# Side-chain chemistry at the interface of a minibinder and a DUF6455 protein

A helical surface that mixes aromatic and aliphatic side chains with charged and polar ones presents a binder with two tasks: covering the nonpolar area and supplying partners for polar groups that lose contact with water. The site considered here, on the DUF6455 domain-containing protein of Yoonia sediminilitoris, is such a surface. All structures and binding effects below are model predictions, and experiments might show something different.

Target sequence: MKPMGEPRKHYWQVLKMANATGTPLQAAFEDGDLGSADFADLITKCQRCPQPEKCSVILDRVRKLPDTPDFCPNRETYARLRRQA

Starting minibinder, 69 residues: RRKVRVRLSDFTDPEERRVAKEHLLDFIAYLQGGEPDEELSDDEIERIVEQQEFLSDIIEAAAEVARAA

Here is the predicted structure of the unmutated complex.
């Protein structure tokens, strides 16, 4: 009945994870490395995260991560955006 | 640029417009390290989006997320 998580919650999870991993979302938009469809995919994939509570705990406890957690469905996208920056 | 800029005024469905506005204000707050300013008028928001081209991508993404739900 509830196939996806709340959109606003996962919206902030994407923003917080990008901040914690040093992923430059604004620059990615401005440089054309991230489009509106790409950003929407980050959010919808986050809604399907296998460990959303673990993600929340991590983001509440640390301000910086050396890399995106391996369970995050957006891990490779964040890594790509950092390489392109 | 050839890119079509999506504006809040382009939304005819009030619920889609509300969600898009919410996401836009959240992103601005994220960039500023603060809380969303819910007292901004739609005209002020439109001016902000016109001044920062990438914010139209945020509005467009919100519509895409809504359709995926």

Substitutions always refer to the binder. Each trial is built on the running best and compared with it, and its substitutions carry forward only if it comes out ahead.

## 1. H23E and F27L

With H23E and F27L in helix 1, predicted binding is weaker. Binder Phe27 reaches target Tyr11, Leu15, Leu25, Phe29 and Phe39, whereas leucine meets only Tyr11 and Trp12. Binder Glu23 hydrogen-bonds to those same two residues, and the pose shifts. Losing the ring from this hydrophobic patch is a plausible cause, although neither change is isolated.

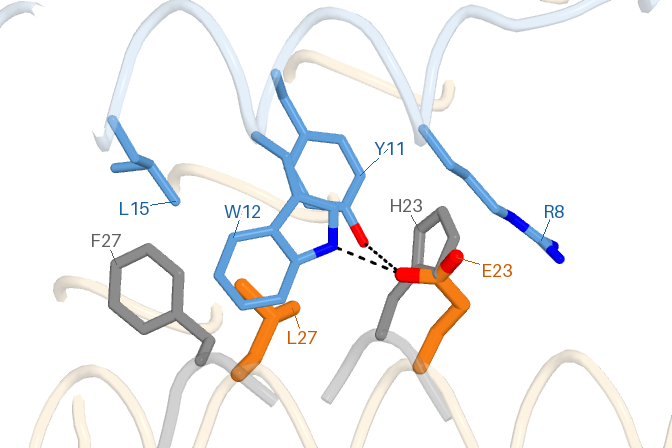
F27L and H23E near target Arg8, Tyr11, Trp12 and Leu15, with the old binder laid onto the new pose (old side chains gray, new orange, target blue). The close-ups each come from a single predicted structure, whose polar contacts are dashed; the discussion ignores those that don't recur across predictions.

## 2. D26F and F54V

D26F in helix 1 and F54V in helix 3 give a poorer predicted binder. Binder Asp26 forms a salt bridge with target Arg8 and a hydrogen bond with Trp12; phenylalanine touches both but makes neither bond. Valine at binder position 54 retains target Gln26 and Phe29 but no longer reaches Glu30.

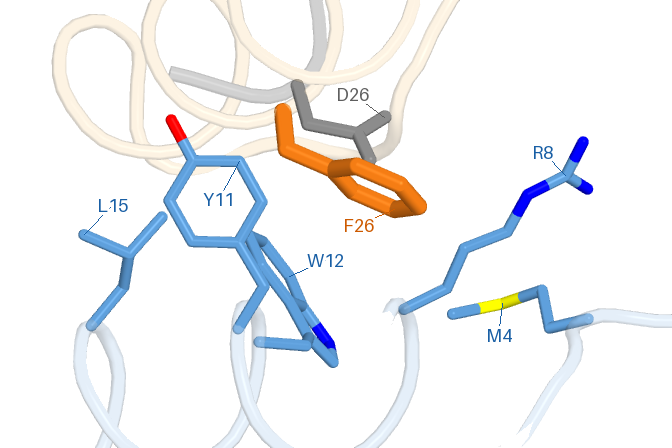
D26F beside target Met4, Arg8, Tyr11 and Trp12.

## 3. I58V and E64I

The helix 3 pair I58V and E64I comes out ahead in the prediction, and this variant becomes the running best. Binder Ile64 gives up glutamate's hydrogen bond to target Ser36 and lies against Ser36, Ala37 and Ala40. Binder Val58 keeps target Phe29 but leaves Phe39. A nonpolar side chain probably suits the alanine surface, though either substitution could be responsible.

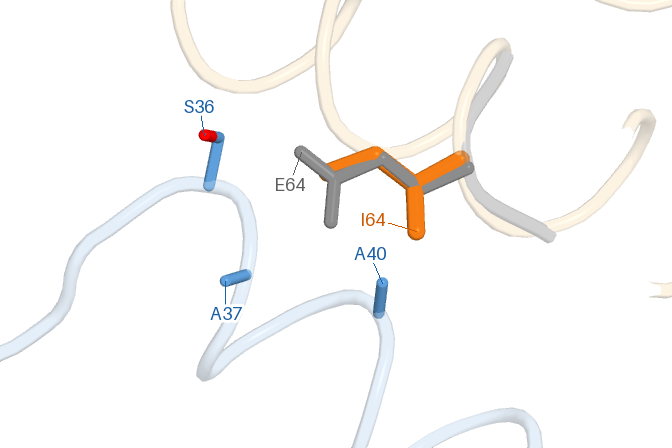
E64I against target Ser36, Ala37 and Ala40.

## 4. R18M, D26Y and F54H

Combining R18M, D26Y and F54H is predicted to diminish binding greatly. Binder Tyr26 contacts target Arg8 and Trp12 without aspartate's polar bonds, and binder His54 loses target Glu30. In helix 1, binder Met18 gives up only a glancing contact with target Met4, so the other substitutions seem likelier causes.

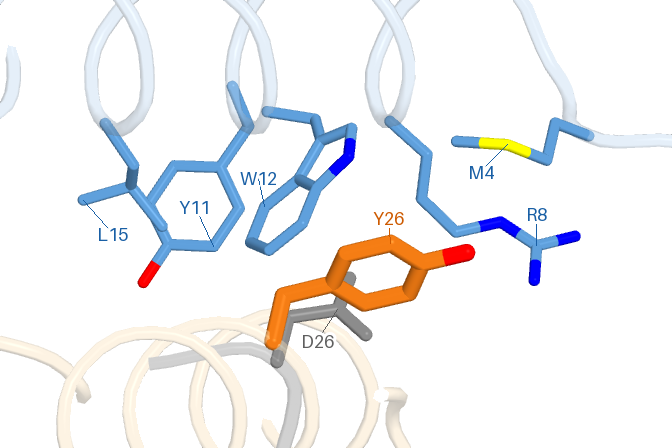
D26Y among target Met4, Arg8, Tyr11 and Trp12.

## 5. H23F and D26M

Predicted binding is reduced by H23F with D26M. Binder Phe23 preserves the backbone hydrogen bond to target Tyr11 and additionally reaches Ile43. Binder Met26 stays against target Arg8 and Trp12 but lacks the carboxylate that bonds to them. The added nonpolar contact apparently does not compensate.

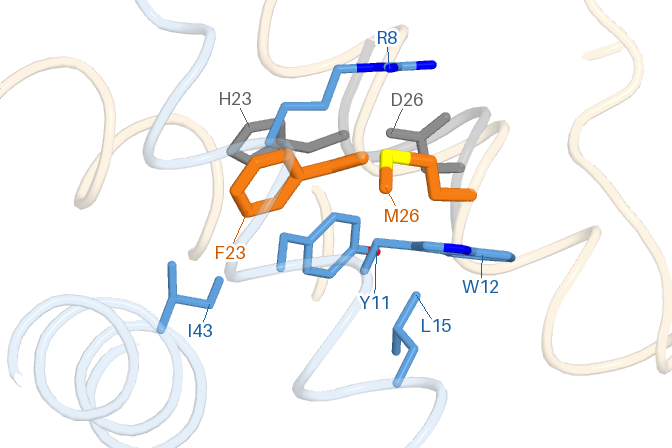
D26M and H23F with target Arg8, Tyr11, Trp12 and Ile43.

## 6. V19W, F54N and D57Y

The variant carrying V19W, F54N and D57Y falls far behind in the prediction. Beforehand, binder Val19 in helix 1 touches target Met4, while binder Phe54 and Asp57 in helix 3 both meet target Phe29. The variant cannot be placed reliably, so its contacts offer no explanation, although a small amide would be expected to cover that ring poorly.

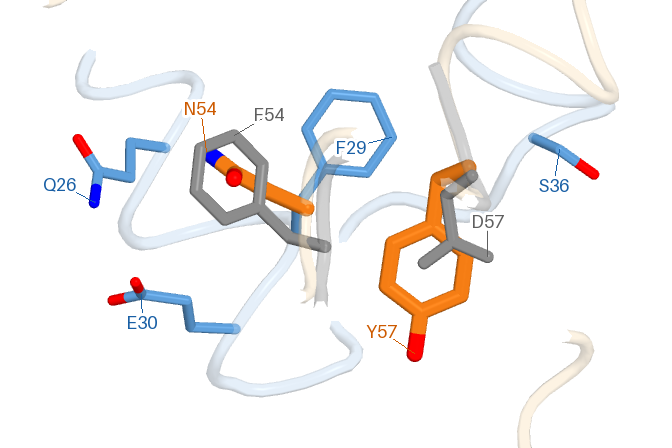
F54N and D57Y, laid onto the earlier design's pose, near target Gln26, Phe29, Glu30 and Ser36.

## 7. E22A and F54L

E22A in helix 1, together with F54L, makes predicted binding much weaker. No dependable complex emerges. Alanine cannot reproduce the salt bridge from binder Glu22 to target Arg8, and leucine offers less surface than phenylalanine to target Gln26, Phe29 and Glu30; either loss may matter.

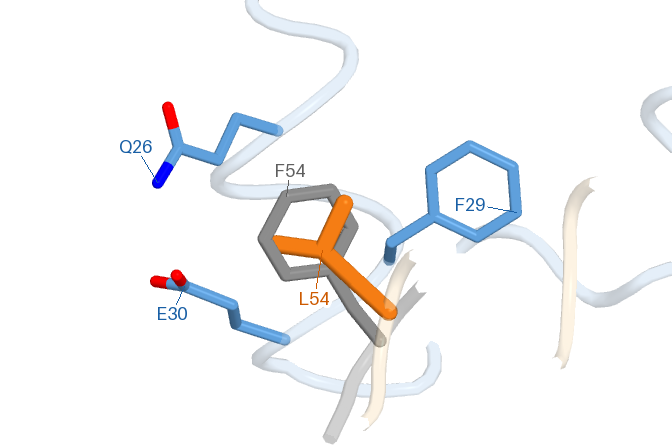
F54L beside target Gln26, Phe29 and Glu30.

## 8. L31S, D57F and I64L

L31S, D57F and I64L yield a far poorer predicted binder. In the running best, binder Leu31 in helix 1 grazes target Gln26, binder Asp57 meets target Phe29, and binder Ile64 covers the target's alanine surface. The variant's placement is uncertain, which leaves the cause unresolved.

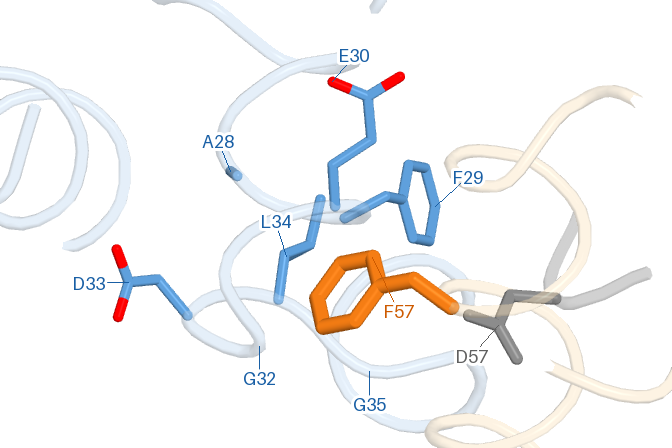
D57F, laid onto the earlier design's pose, near target Phe29, Glu30, Asp33 and Leu34.

## 9. E22D, D26N and P36L

Predicted binding is sharply reduced with E22D, D26N and the loop substitution P36L. The shorter binder Asp22 scarcely reaches target Arg8, and the neutral Asn26 keeps only nonbonded contact with target Tyr11 and Trp12. Binder Leu36 loses proline's marginal contact with target Arg8. Both helix 1 salt bridges disappear, suggesting that reach and charge each matter.

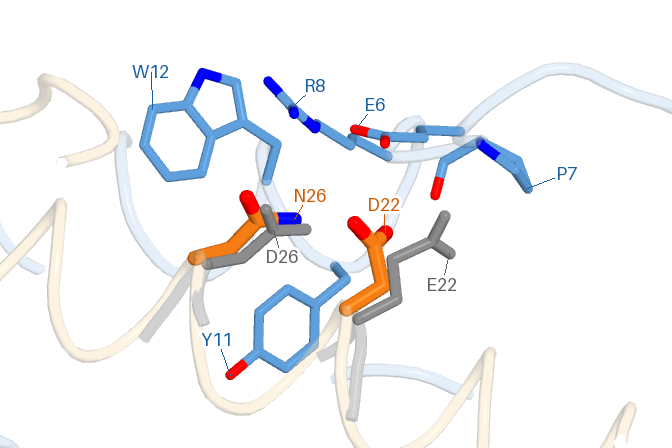
D26N and E22D near target Arg8, Tyr11 and Trp12.

## 10. V4A, H23Q and Y30F

V4A, H23Q and Y30F are together predicted to boost binding, and all enter the running best. Binder position 4 lies in a loop without lasting target contact, and Gln23 preserves histidine's interactions with target Tyr11. In helix 1, binder Phe30 keeps target Trp12 and Leu15 while exchanging Leu25 for Asn19. These modest rearrangements do not clearly explain the gain.

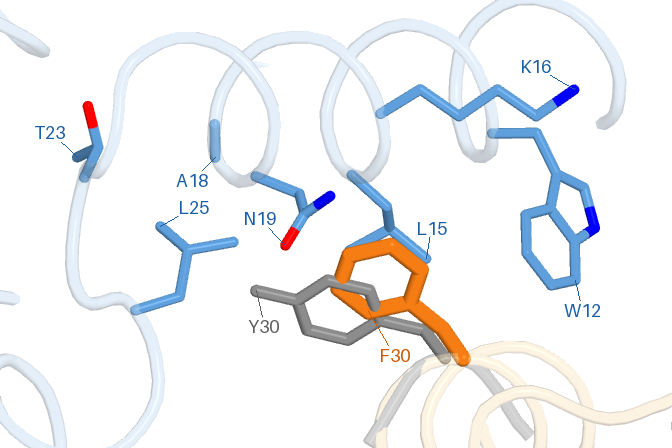
Y30F among target Trp12, Leu15, Asn19 and Leu25.

## 11. Q23F and D26M

With Q23F and D26M, the design comes out far behind in the prediction. As in trial 5, binder Phe23 adds target Ile43, while binder Met26 forfeits the polar bonds to target Arg8 and Trp12. Binder Phe54 also leaves target Glu30. The repetition argues against this pair without separating its members.

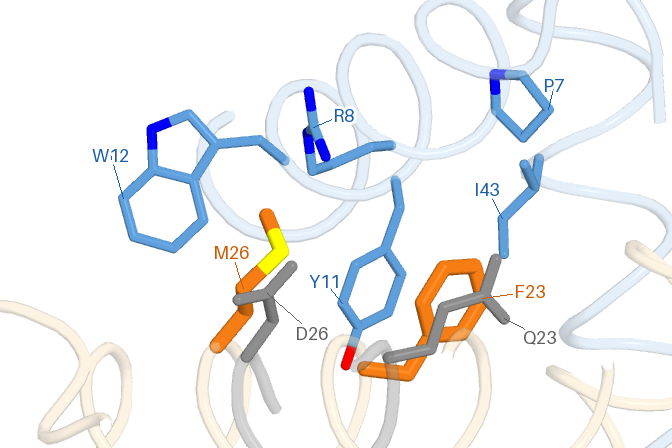
D26M and Q23F with target Pro7, Arg8, Tyr11, Trp12 and Ile43.

## 12. E22G and D26Y

Predicted binding is much weaker after E22G and D26Y. Binder Gly22 has no side chain to offer target Arg8, and glycine generally destabilizes helices. Binder Tyr26 hydrogen-bonds to that arginine's backbone and reaches target Pro7 and Ile43, but leaves Trp12. These new contacts seem a poor exchange for the salt bridges.

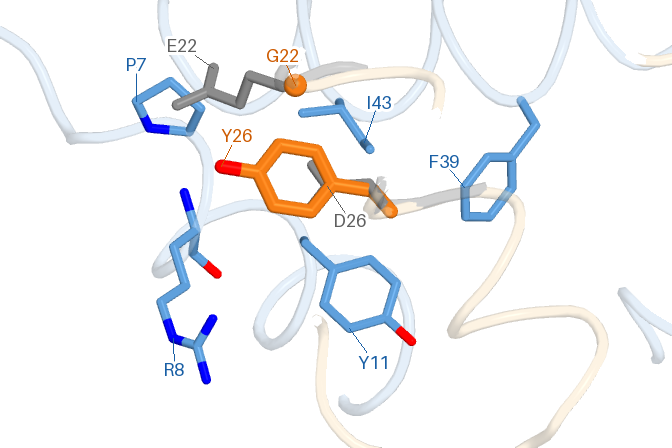
D26Y and E22G near target Pro7, Arg8, Tyr11 and Ile43, with the old binder laid onto the new pose.

## 13. Q23F and F30Y

Pairing Q23F with F30Y is predicted to diminish binding. Binder Tyr30 keeps phenylalanine's contacts with target Trp12, Leu15 and Asn19, and binder Phe23 again reaches target Ile43. Binder Ile64 loses target Ser36, but the contacts otherwise explain little. Every variant with Phe23 so far has fallen behind, here even with binder Asp26 intact, which casts suspicion on that ring.

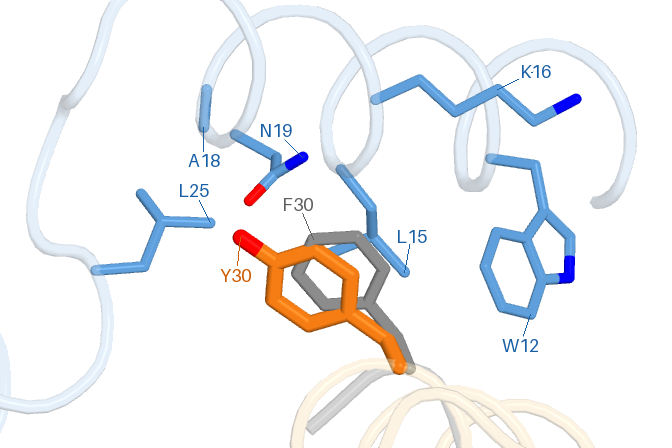
F30Y beside target Trp12, Leu15, Asn19 and Leu25.

## 14. F30V and A69R

F30V and the C-terminal A69R produce a much poorer predicted binder. Binder position 69 makes no stable target contact in either form. Binder Val30 keeps target Leu15 and Asn19 but loses Trp12, and the binder's Glu22 salt bridge and Asp26 hydrogen bond also vanish. A ring at position 30 may help hold these neighbors in register.

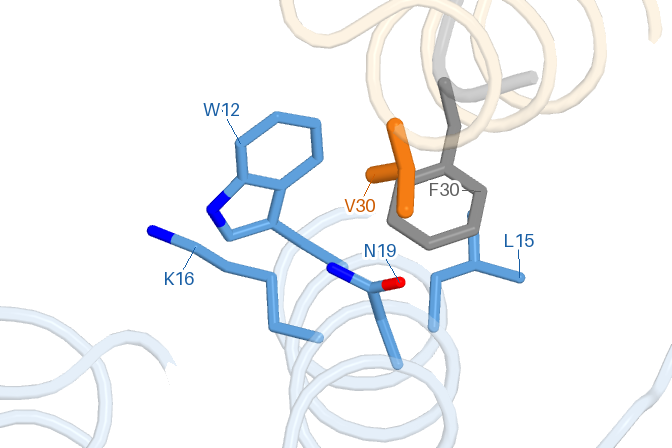
F30V near target Trp12, Leu15, Lys16 and Asn19.

## 15. F30Y and I59L

With F30Y and I59L, predicted binding is improved, and both join the running best. Binder Tyr30 retains target Trp12 and Leu15 and trades Asn19 for Leu25. Binder Phe27 also regains target Leu25, and binder Asp57 gains a backbone hydrogen bond to target Ser36. Binder position 59, in helix 3, makes no persistent target contact, so leucine may act by adjusting how the helices sit. Since trials 10 and 13 do not favor tyrosine, the hydroxyl alone is a doubtful explanation.

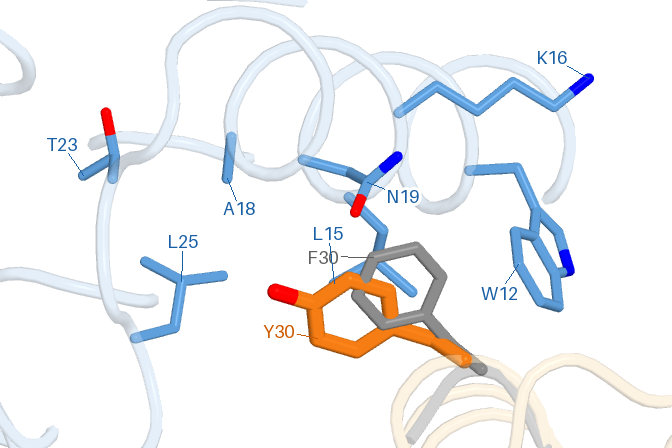
F30Y with target Trp12, Leu15, Asn19, Thr23 and Leu25.

## 16. E22Q and D26F

E22Q and D26F leave predicted binding greatly reduced. Binder Gln22 only brushes target Arg8, while binder Phe26 rests against target Tyr11 and Trp12 with neither salt bridge nor hydrogen bond. Glutamine has roughly glutamate's length, so the result is consistent with a need for negative charge near the arginine.

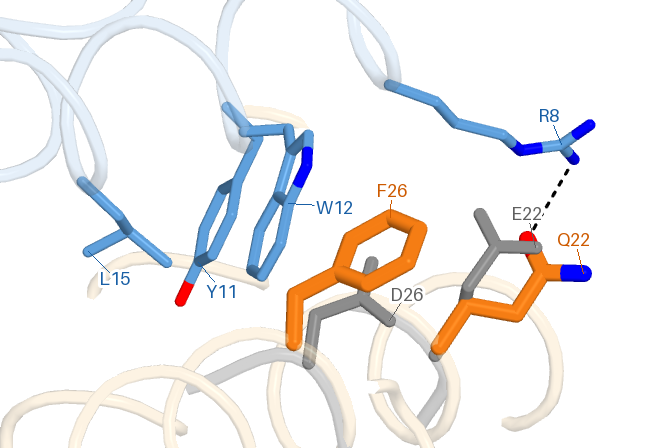
D26F and E22Q beside target Arg8, Tyr11, Trp12 and Leu15.

## 17. F27R and D57F

The combination of F27R and D57F comes out far behind in the prediction. Binder Phe27 previously sits among target Leu15, Leu25, Phe29 and Phe39, with binder Asp57 beside target Phe29 and Ser36. Burying arginine in that hydrophobic patch would probably be costly, but no reliable bound arrangement is available to confirm this.

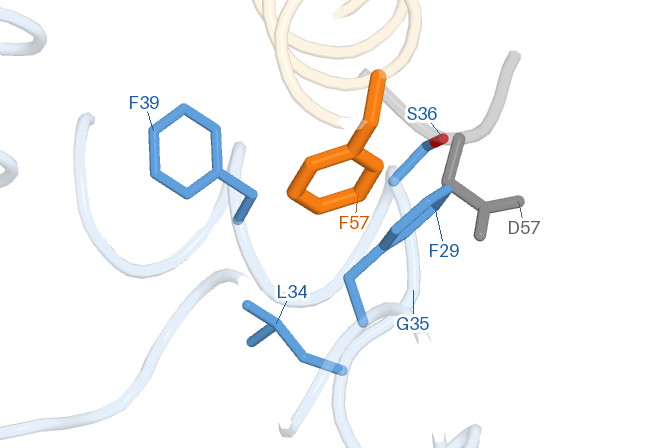
D57F near target Phe29, Leu34, Ser36 and Phe39.

## The resulting design and the target's preferences

The overall best is the design from trial 15, a far better predicted binder than the start, with a confidently modelled interface. It carries V4A, H23Q, I58V, I59L and E64I, with position 30 restored to tyrosine.

Final sequence: RRKARVRLSDFTDPEERRVAKEQLLDFIAYLQGGEPDEELSDDEIERIVEQQEFLSDVLEAAAIVARAA

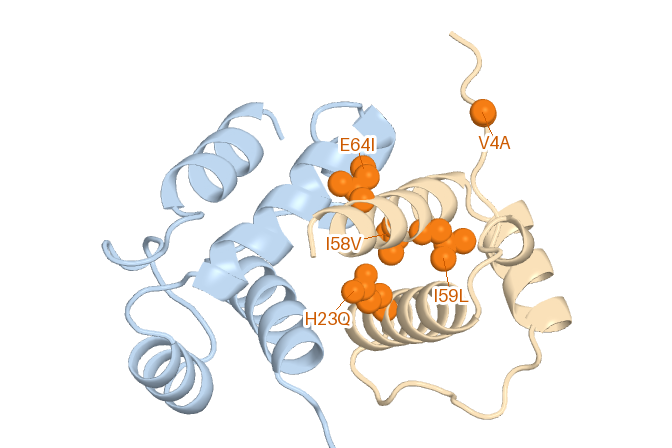
The whole final complex, with the target pale blue, the binder pale orange and side chains that differ from the start as orange spheres.

On binder helix 1, the predictions favor acidic residues followed by aromatic ones. Glu22 and Asp26 pair with target Arg8, joined in the final design by binder loop residue Glu38, and Asp26 also hydrogen-bonds to target Trp12. Binder Phe27 occupies the hydrophobic patch, phenylalanine or tyrosine at position 30 covers target Trp12 and Leu15, and glutamine at position 23 fits beside target Tyr11.

On binder helix 3, they favor Phe54 against target Phe29 and compact nonpolar residues beyond it: binder Val58 meets the same ring, while Ala61, Ile64 and Val65 line the target helix from Ser36 to Thr44.

The predictions disfavor variants that neutralize the helix 1 acids, remove the binder rings at 27 or 30, replace Phe54, or introduce phenylalanine at 23 or an aromatic at 57. Because the substitutions come in groups, each preference is an inference. The best supported is to keep binder Asp26, since every variant replacing it has weaker predicted binding.